# Fitting an antibody to a RelE/ParE toxin

How can one antibody surface suit both oily side chains, which favor burial, and acidic ones, which resist losing their water? That is the problem at this largely helical site on a type II toxin-antitoxin RelE/ParE family toxin from Bacteroidota. Every structure and binding outcome here is predicted, not measured.

Target: MANSTSFTSTLSSRAQKEITQAWGWYEERQQGLGDRFVKEIIARIHKIEQSPDRHPTRYRYYKETPVPVFPFLIIYRINKRKRTVRIVSIFHTSLNPRKKY

Starting antibody Fv: VH: DVQLQESGPSLVKPSQTLSLTCSVTGDSITSGYWSWIRKFPGNRLEYMGFVYGSVLVYYNPSLKSRISITRDTSKNQYYLDLNSVTTEDTATYYCANLKNGYWGQGTLVTVSA VL: DIVLTQSPATLSVTPGNSVSLSCRASQSVDSRLHWYQQKSHESPRLLIKYASTLESGIPSRFSGSGSGTDFTLSINSVETEDFGMYFCQQTLKSNKTFGGGTKLEIK

Predicted complex (target, then binder):
């Protein structure tokens, strides 16, 4: 049963690809490291769902929050009327910032 | 013990979508990765892809435009959809948890006019 | 994608003799190489995980060795129930590819 006080989230196809590629890259380097990465992503998305306005707006309507331990940002948008969050990108912080959006 | 069971049609016409269900008992699909594999006539195995958690999905690049793998955690099931099939998609389809070595019994799907 | 090449394609053996099956990877997979047995009308059965770790319930006559690109499955004193197909699989990459298989048959 959905919590009436929480937002629900969806992932863009870009975000899903980025998570999957990062998971694979980390698993190649160390068995289990990709699983830790995904755990941190899931936990951070859950925090976004609980308080989506908590994080700063960086460009237009996009908000960003860092992923603990890993060099990634979760970039997302809020739809307050529908009480939804769209996860736009799981962006590696060493990439060109022009590619965030 | 963990059991995986494939279900779905055994005959599909060319250009249609092949849709299969894997029902899992004895373990939760909410952790680990859960795969689809197929075995062609002539004993060649092809890895098709997996789902992992609520956020990860992977598809074999050779199938990427045609394949979708989804899940329903409330039913403890995950699914394969393969679009625009041809006779070359005739194979025995398996669902599997590769980390633990669990495989379904397999289901033969024939693509024929 | 990582290509796994298994040889020989077919191996004929008299029960009681020992055999070795080869799997070579197109690039290093470290030790993330696994061996399966598949008999007619059955699902694949995991024998060896991570190159050399015997799966629970698998007879000790099976063993695996190798790392990197060259891997071997050995069967000491082949028994009649051992005949069938053997596949290697790598899980280093997300596309968890299989080898072409070796058919073990009675001589």
């Amino acid at each position: 049963m959905a919590n009436s006080t929480s937002f629900t989230s969806t992932l863009s196809s870009r975000a899903q690809k980025e998570i999957t590629q990062a998971w694979g890259w980390y698993e190649e380097r160390q068995q289990g490291l990709g699983d830790r990465f995904v755990k941190e992503i899931i936990a951070r998305i859950h925090k976004i769902e609980q308080s989506p306005d908590r994080h700063p707006t960086r460009y237009r309507y996009y908000k960003e929050t860092p992923v603990p331990v890993f060099p990634f940002l979760i970039i997302y948008r809020i739809n307050k009327r529908k009480r939804t969050v769209r996860i736009v990108s799981i962006f590696h912080t060493s990439l060109n910032p022009r590619k965030k959006y | 013990d963990v059991q995986l069971q494939e279900s779905g049609p055994s005959l599909v016409k060319p250009s249609q979508t092949l849709s299969l269900t894997c029902s899992v008992t004895g373990d939760s699909i909410t952790s680990g990765y859960w795969s689809w594999i197929r075995k062609f006539p002539g004993n060649r195995l092809e890895y098709m892809g997996f789902v992992y958690g609520s956020v990860l999905v992977y598809y074999n690049p050779s199938l990427k435009s045609r394949i979708s793998i989804t899940r329903d955690t409330s039913k403890n099931q995950y699914y394969l959809d393969l679009n625009s099939v041809t006779t070359e998609d005739t194979a025995t389809y398996y669902c599997a948890n590769l980390k633990n070595g669990y495989w379904g019994q397999g289901t033969l799907v024939t693509v024929s006019a | 994608d990582i290509v796994l090449t298994q040889s020989p394609a077919t191996l004929s053996v008299t029960p009681g003799n020992s055999v070795s099956l080869s799997c070579r990877a197109s690039q290093s997979v470290d030790s993330r190489l696994h061996w399966y047995q598949q008999k007619s009308h059955e699902s694949p059965r995991l024998l060896i995980k991570y190159a050399s770790t015997l799966e629970s319930g698998i007879p000790s006559r099976f063993s695996g060795s190798g790392s990197g690109t060259d891997f071997t499955l050995s069967i000491n004193s082949v028994e009649t129930e051992d005949f069938g197909m053997y596949f290697c699989q790598q899980t280093l990459k997300s596309n968890k590819t299989f080898g072409g298989g070796t058919k073990l048959e009675i001589k």

Numbering is sequential along each chain. Residues marked heavy or light are the antibody's; the rest are the target's. Each variant is built from, and compared with, the best design so far, called the parent.

Initially, heavy CDR-H2 covers the nonpolar Ile19, Trp23, Val38 and Ile42 and reaches Asp35, while the light chain faces Glu27, Glu28 and Gln31.

## Heavy Ile29 to Val, heavy Gly53 to Lys

Q: What comes of trimming CDR-H1 and adding a side chain to CDR-H2?

A: The modelled interaction gets stronger, and this variant becomes the parent. Heavy position 29 stays off the target, but heavy Lys53 reaches Val38 and Ile42, which glycine did not. Its hydrocarbon stem plausibly supplies the gain.

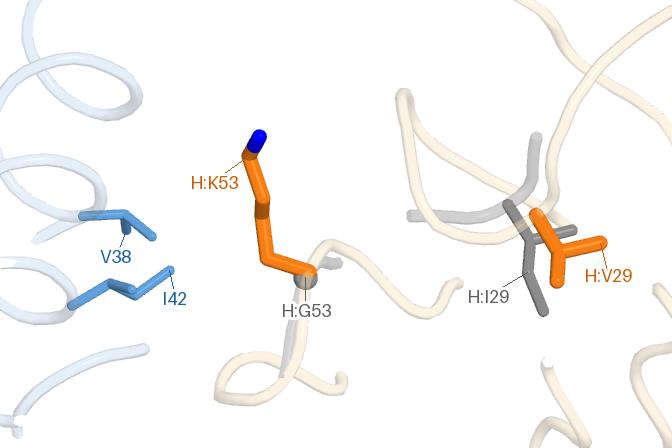
Heavy Gly53 to Lys and Ile29 to Val with Val38 and Ile42; old side chains are gray, new ones orange and target residues blue. The close-ups each come from a single predicted structure, whose polar contacts are dashed; the text goes by what most predictions agree on, which may be fewer bonds.

## Heavy Tyr33 to Phe, Tyr52 to His, Leu56 to Tyr; light Leu92 to Phe

Q: Can these loops accept different rings?

A: The calculation strongly disfavors them and yields no reliable pose. The parent's heavy tyrosines hydrogen-bond to Asp35, and its heavy Leu56 lies against Thr20 and Trp23. Lost bonds or crowding could be responsible.

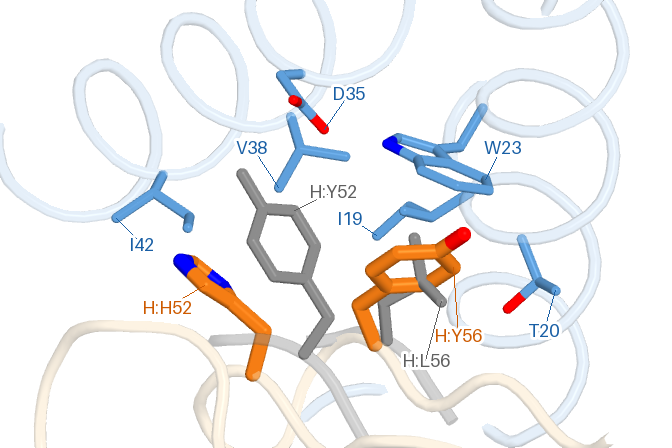
Heavy Leu56 to Tyr and Tyr52 to His with Thr20, Trp23 and Asp35.

## Heavy Tyr33 to Phe, heavy Lys99 to His

Q: What about this CDR-H1 change paired with one in CDR-H3?

A: The calculation favors the pair, making it the parent. Heavy Phe33 gives up hydrogen bonds to Trp23 and Asp35 but still rests on Trp23, so the hydroxyl seems dispensable. Heavy position 99 makes no lasting contact either way. Nearby, heavy Tyr52 shifts from Val38 to Trp23, and heavy Leu56 gains Ile19.

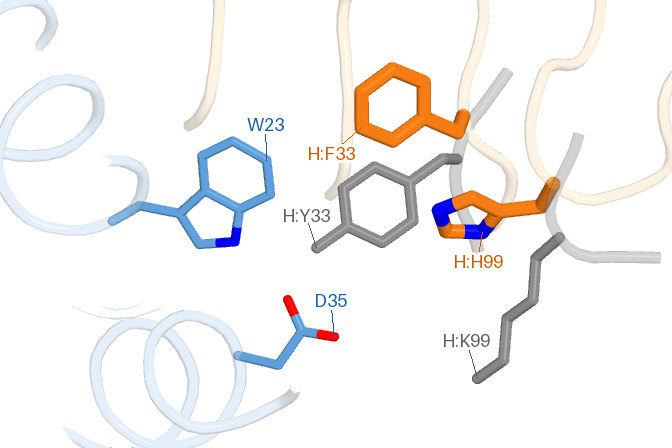
Heavy Tyr33 to Phe and Lys99 to His with Trp23 and Asp35.

## Heavy Val57 to Leu, light Tyr50 to Ile

Q: How do aliphatic replacements fare in CDR-H2 and CDR-L2?

A: The modelled interaction is essentially unchanged, so the parent stays. Heavy Leu57 keeps the Gln16 contact and the backbone hydrogen bond to Thr20, which needs no particular side chain. Light Ile50 loses tyrosine's hydrogen bond to Gln31, apparently at little cost.

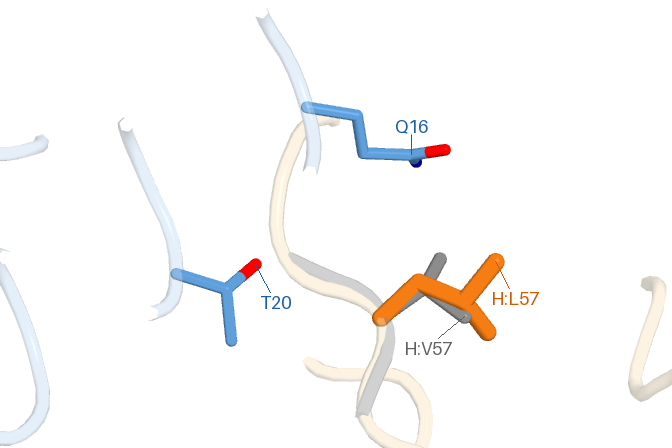
Heavy Val57 to Leu with Gln16 and Thr20.

## Heavy Ser54 to Glu, heavy Leu56 to Gln

Q: Does a more polar CDR-H2 suit this site?

A: The modelled interaction gets much weaker. Heavy Glu54 sits against Ile42, while heavy Gln56 loses leucine's contact with Ile19. Polar groups on this oily patch probably cost more than a new salt bridge from heavy Lys53 to Asp35 repays.

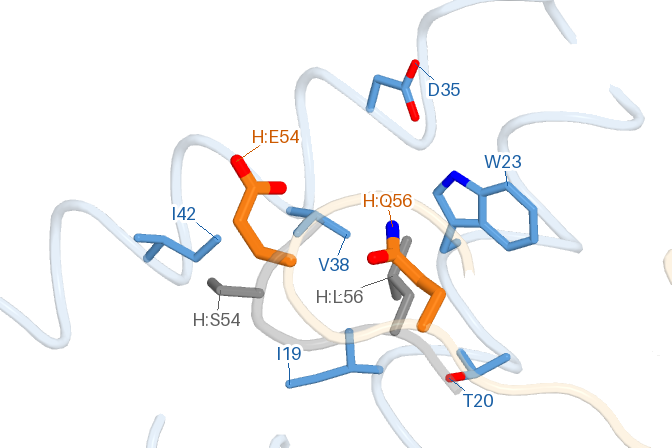
Heavy Leu56 to Gln and Ser54 to Glu with Ile19, Trp23 and Ile42.

## Light Arg32 to Lys, light Lys93 to Phe

Q: Are these basic residues in CDR-L1 and CDR-L3 replaceable?

A: This variant is heavily disfavored, with no dependable pose. In the parent, light Arg32 hydrogen-bonds to the backbone of Glu27 and Glu28, and light Lys93 pairs with Glu28's charge. Lysine lacks arginine's branched donor group, and phenylalanine cannot form a salt bridge.

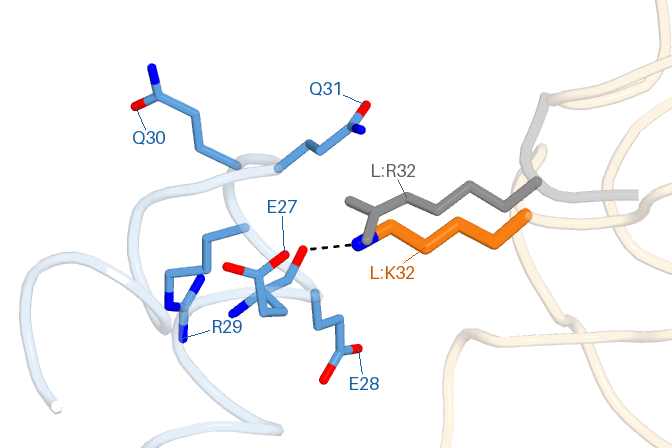
Light Arg32 to Lys with Glu27, Glu28 and Gln31.

## Heavy Tyr52 to Gly, Val55 to Gly, Leu56 to Gln; light Lys93 to Leu

Q: What follows from remodelling CDR-H2 alongside CDR-L3?

A: The modelled interaction weakens greatly, and the antibody docks differently. The glycines abandon contacts including Trp23, Ile19 and Ile42. Heavy Gln56 moves to Glu27 and Glu28, and light Leu93 to Asp35 and Lys39. The removed side chains probably helped fix the orientation.

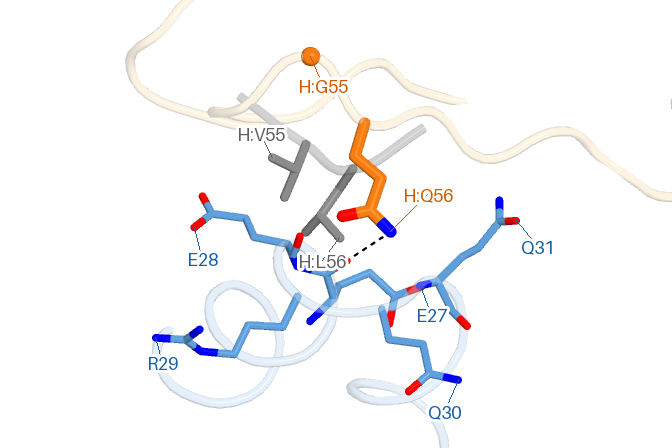
Heavy Leu56 to Gln and Val55 to Gly with Glu27 and Glu28, the old binder laid onto the new pose.

## Light Leu92 to Thr, light Ser94 to Met

Q: What happens when bulk shifts along CDR-L3?

A: The calculation disfavors it. Light Thr92 only grazes Glu28, where leucine sat firmly, while light Met94 spreads over Thr20, Gln21, Trp23 and Gly24. Added contact does not guarantee a better fit.

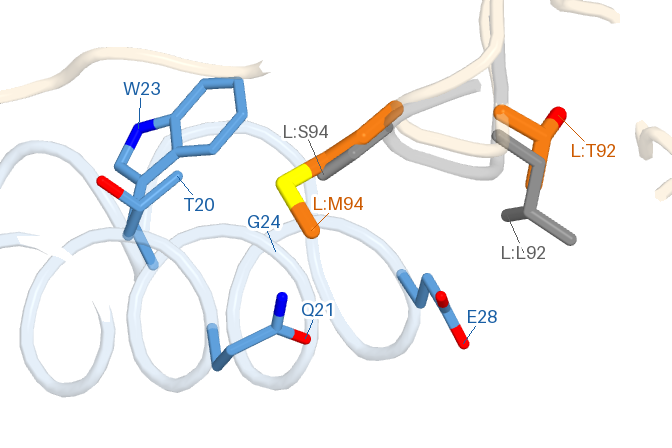
Light Ser94 to Met and Leu92 to Thr with Trp23, Gly24 and Glu28.

## Heavy Ser54 to His, Leu56 to Phe, Val57 to Phe, Tyr58 to Leu

Q: How does CDR-H2 respond to redistributed rings?

A: It is strongly disfavored, and no convincing pose emerges. The parent's heavy Leu56 nestles among Ile19, Thr20, Trp23 and Val38, where a rigid ring may not fit, though any of these changes could contribute.

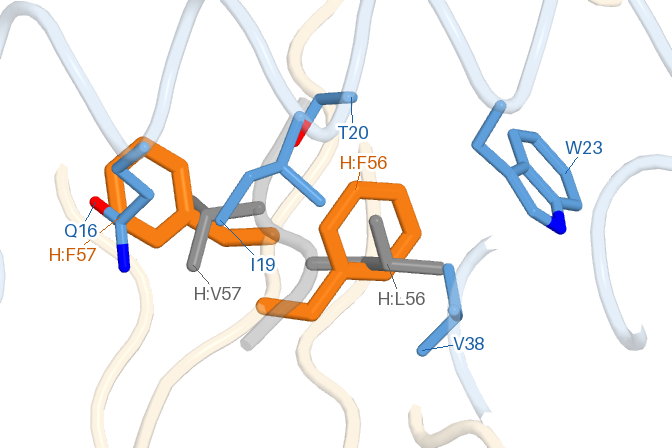
Heavy Leu56 to Phe and Val57 to Phe with Gln16, Ile19 and Trp23, the variant laid onto the parent's pose.

## Heavy Leu56 to Asp, light Tyr50 to Leu

Q: What does an acid in CDR-H2 do, alongside a CDR-L2 change?

A: The modelled interaction gets far weaker, leaving the pose uncertain. Light Tyr50 was replaced earlier without evident harm, so suspicion falls on heavy Asp56, which would bury a charge beside Ile19 and Trp23.

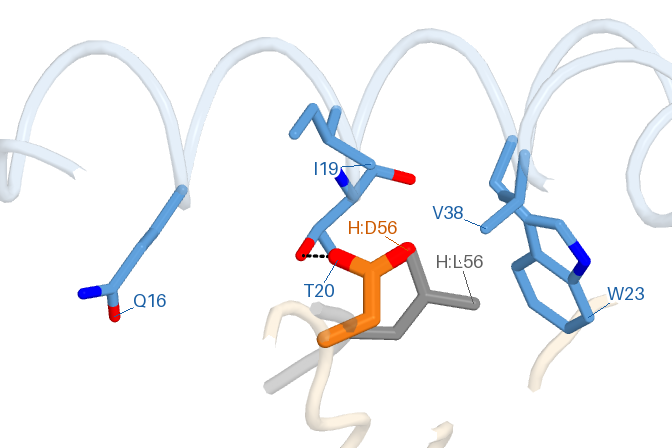
Heavy Leu56 to Asp with Ile19, Trp23 and Val38.

## Heavy Tyr52 to Lys, heavy Tyr58 to Ile

Q: Can CDR-H2 exchange its tyrosines?

A: The calculation strongly disfavors the exchange. Heavy Lys52 forms a salt bridge with Asp35 but loses the ring's contact with Trp23. Heavy Ile58 gains contact with Thr20 and Trp23, yet these additions apparently cannot replace the rings.

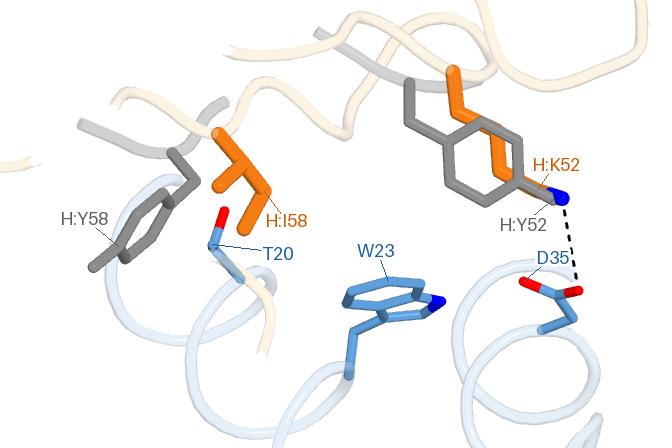
Heavy Tyr52 to Lys and Tyr58 to Ile with Thr20, Trp23 and Asp35.

## Heavy Ser54 to Ile, heavy Tyr58 to Thr

Q: How do branched side chains fare at these CDR-H2 positions?

A: The modelled interaction is much weaker. The old residues only brushed Ile42 and Thr20, so direct contacts explain little. Heavy Tyr52 slips off Trp23, suggesting an altered loop.

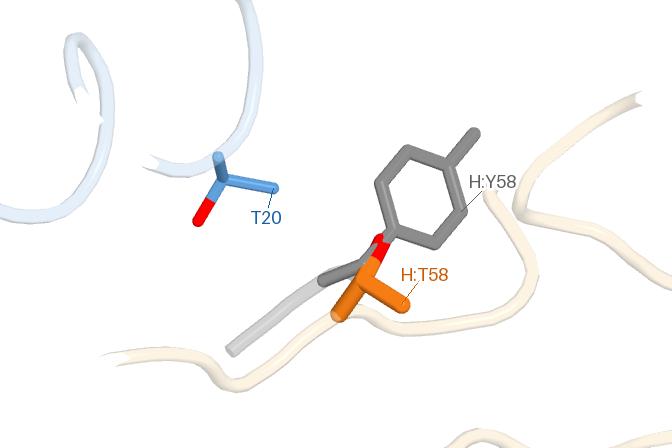
Heavy Tyr58 to Thr with Thr20.

## Heavy Tyr52 to Arg, Lys53 to Ser; light Leu92 to Phe, Ser94 to Arg

Q: What does relocating positive charge do?

A: This variant is disfavored. Heavy Arg52 pairs with Asp35 but leaves Trp23, and heavy Ser53 hardly reaches Val38. Light Phe92 retains Glu28, while light Arg94 extends across Trp23 and its neighbors. Lost heavy-chain packing may outweigh the additions.

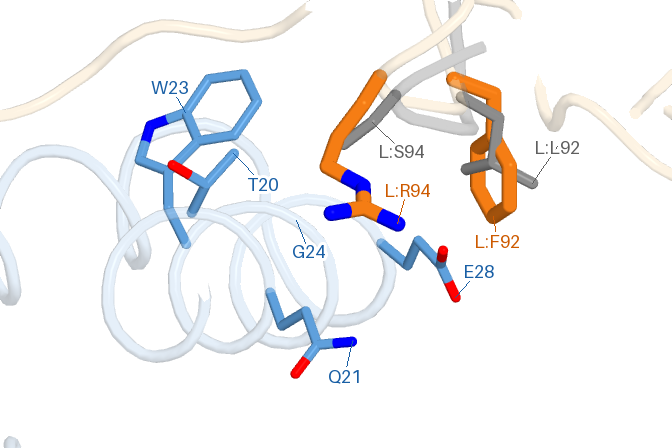
Light Ser94 to Arg and Leu92 to Phe with Trp23, Gly24 and Glu28.

## Heavy Lys53 to Arg, light Asp30 to Arg

Q: And arginines in CDR-H2 and CDR-L1?

A: The modelled interaction weakens sharply. Heavy Arg53 approaches Lys39, where like charges probably repel. Light Arg30 gains a hydrogen bond to Glu28's backbone, but light Arg32 loses its own.

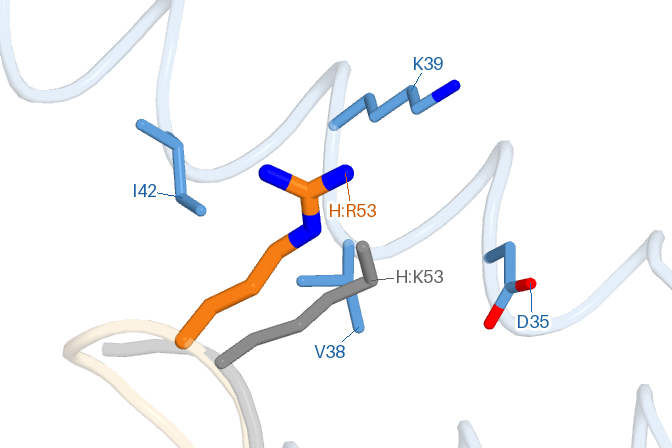
Heavy Lys53 to Arg with Asp35, Val38 and Lys39.

## Heavy Tyr58 to Ser, light Tyr50 to Phe

Q: What if one tyrosine loses its ring and another its hydroxyl?

A: The calculation strongly disfavors this and finds no trustworthy pose. Light Tyr50's bond to Gln31 seemed expendable earlier, pointing to heavy Tyr58. That ring scarcely meets Thr20, but may support its loop.

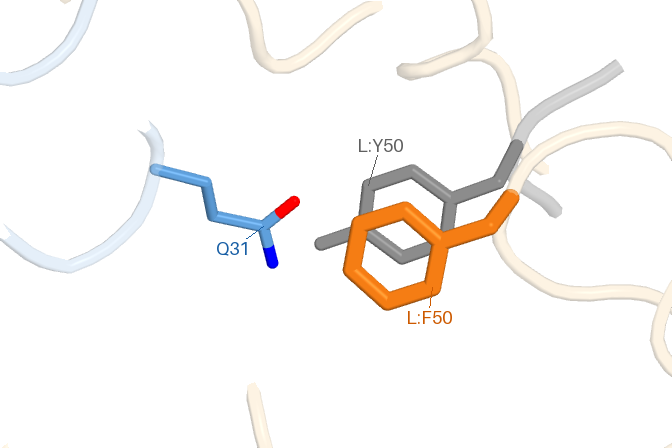
Light Tyr50 to Phe with Gln31.

## Heavy Val55 to Tyr, light Arg32 to Ser

Q: What follows from enlarging CDR-H2 and trimming CDR-L1?

A: The modelled interaction becomes far weaker, with no settled pose. Tyrosine may overfill heavy Val55's place among Leu11, Ile19 and Ile42, while serine is probably too short for light Arg32's hydrogen bonds.

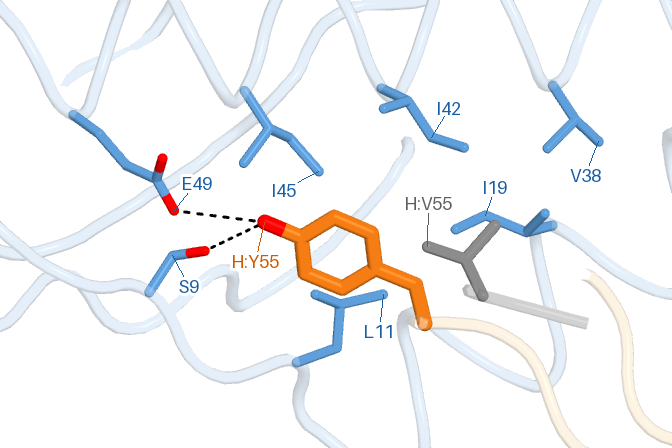
Heavy Val55 to Tyr with Leu11, Ile19 and Ile42.

## Heavy Tyr58 to Ser, light Arg32 to Phe

Q: How does this serine fare with a ring in CDR-L1?

A: The pair is heavily disfavored, and its placement is unreliable. Phenylalanine cannot donate arginine's hydrogen bonds to Glu27 and Glu28, but heavy Ser58 may share the blame.

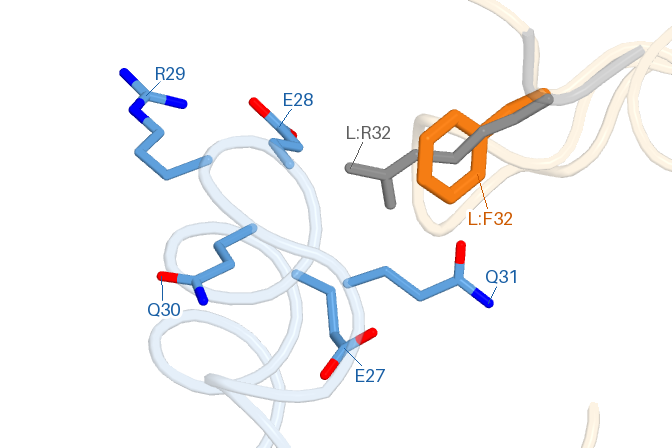
Light Arg32 to Phe with Glu27, Glu28 and Gln31, the variant laid onto the parent's pose.

## Heavy Ser54 to Asn, Leu56 to Met, His99 to Arg; light Leu92 to Lys

Q: What do these changes across CDR-H2, CDR-H3 and CDR-L3 produce?

A: The modelled interaction gets stronger, and the variant becomes the parent. Heavy Asn54 adds a backbone hydrogen bond with Gln16, and flexible, nonpolar heavy Met56 keeps leucine's contacts. Heavy Arg99 forms a salt bridge with Asp35, as heavy Tyr52 leaves Asp35 and Trp23 for Val38. Light Lys92 stays against Glu28. No change can be credited alone.

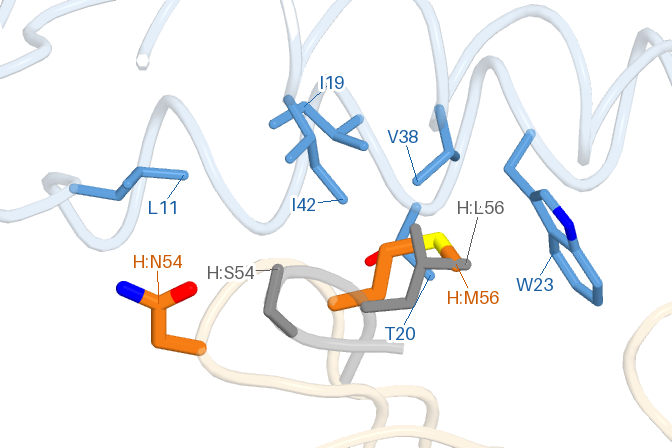
Heavy Leu56 to Met and Ser54 to Asn with Ile19, Trp23 and Val38.

## What this target wants

That last variant is the best overall, with a confidently predicted interface strongly favored over the starting one. It carries heavy Val29, Phe33, Lys53, Asn54, Met56 and Arg99, plus light Lys92.

Final design: VH: DVQLQESGPSLVKPSQTLSLTCSVTGDSVTSGFWSWIRKFPGNRLEYMGFVYKNVMVYYNPSLKSRISITRDTSKNQYYLDLNSVTTEDTATYYCANLRNGYWGQGTLVTVSA VL: DIVLTQSPATLSVTPGNSVSLSCRASQSVDSRLHWYQQKSHESPRLLIKYASTLESGIPSRFSGSGSGTDFTLSINSVETEDFGMYFCQQTKKSNKTFGGGTKLEIK

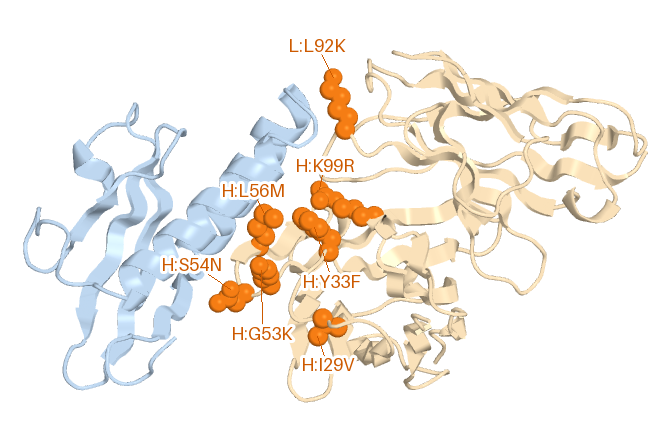
The final complex, with the target pale blue, the binder pale orange and side chains differing from the start as orange spheres.

The predictions favor nonpolar cover for Ile19, Trp23, Val38 and Ile42: rings at heavy 33, 50 and 52, lysine's stem at heavy 53, valine at heavy 55, and leucine or methionine at heavy 56. They also favor keeping heavy Tyr58 and heavy 57's backbone bond to Thr20.

Around that patch, they favor arginine at light 32 for the Glu27 and Glu28 backbone, lysines at light 92 and 93 beside Glu28, and arginine at heavy 99 for Asp35.

They argue against polar or aromatic residues at heavy 56, arginine crowding Lys39, and trading heavy Tyr52 for a salt bridge. These preferences are inferences, since every variant combines changes.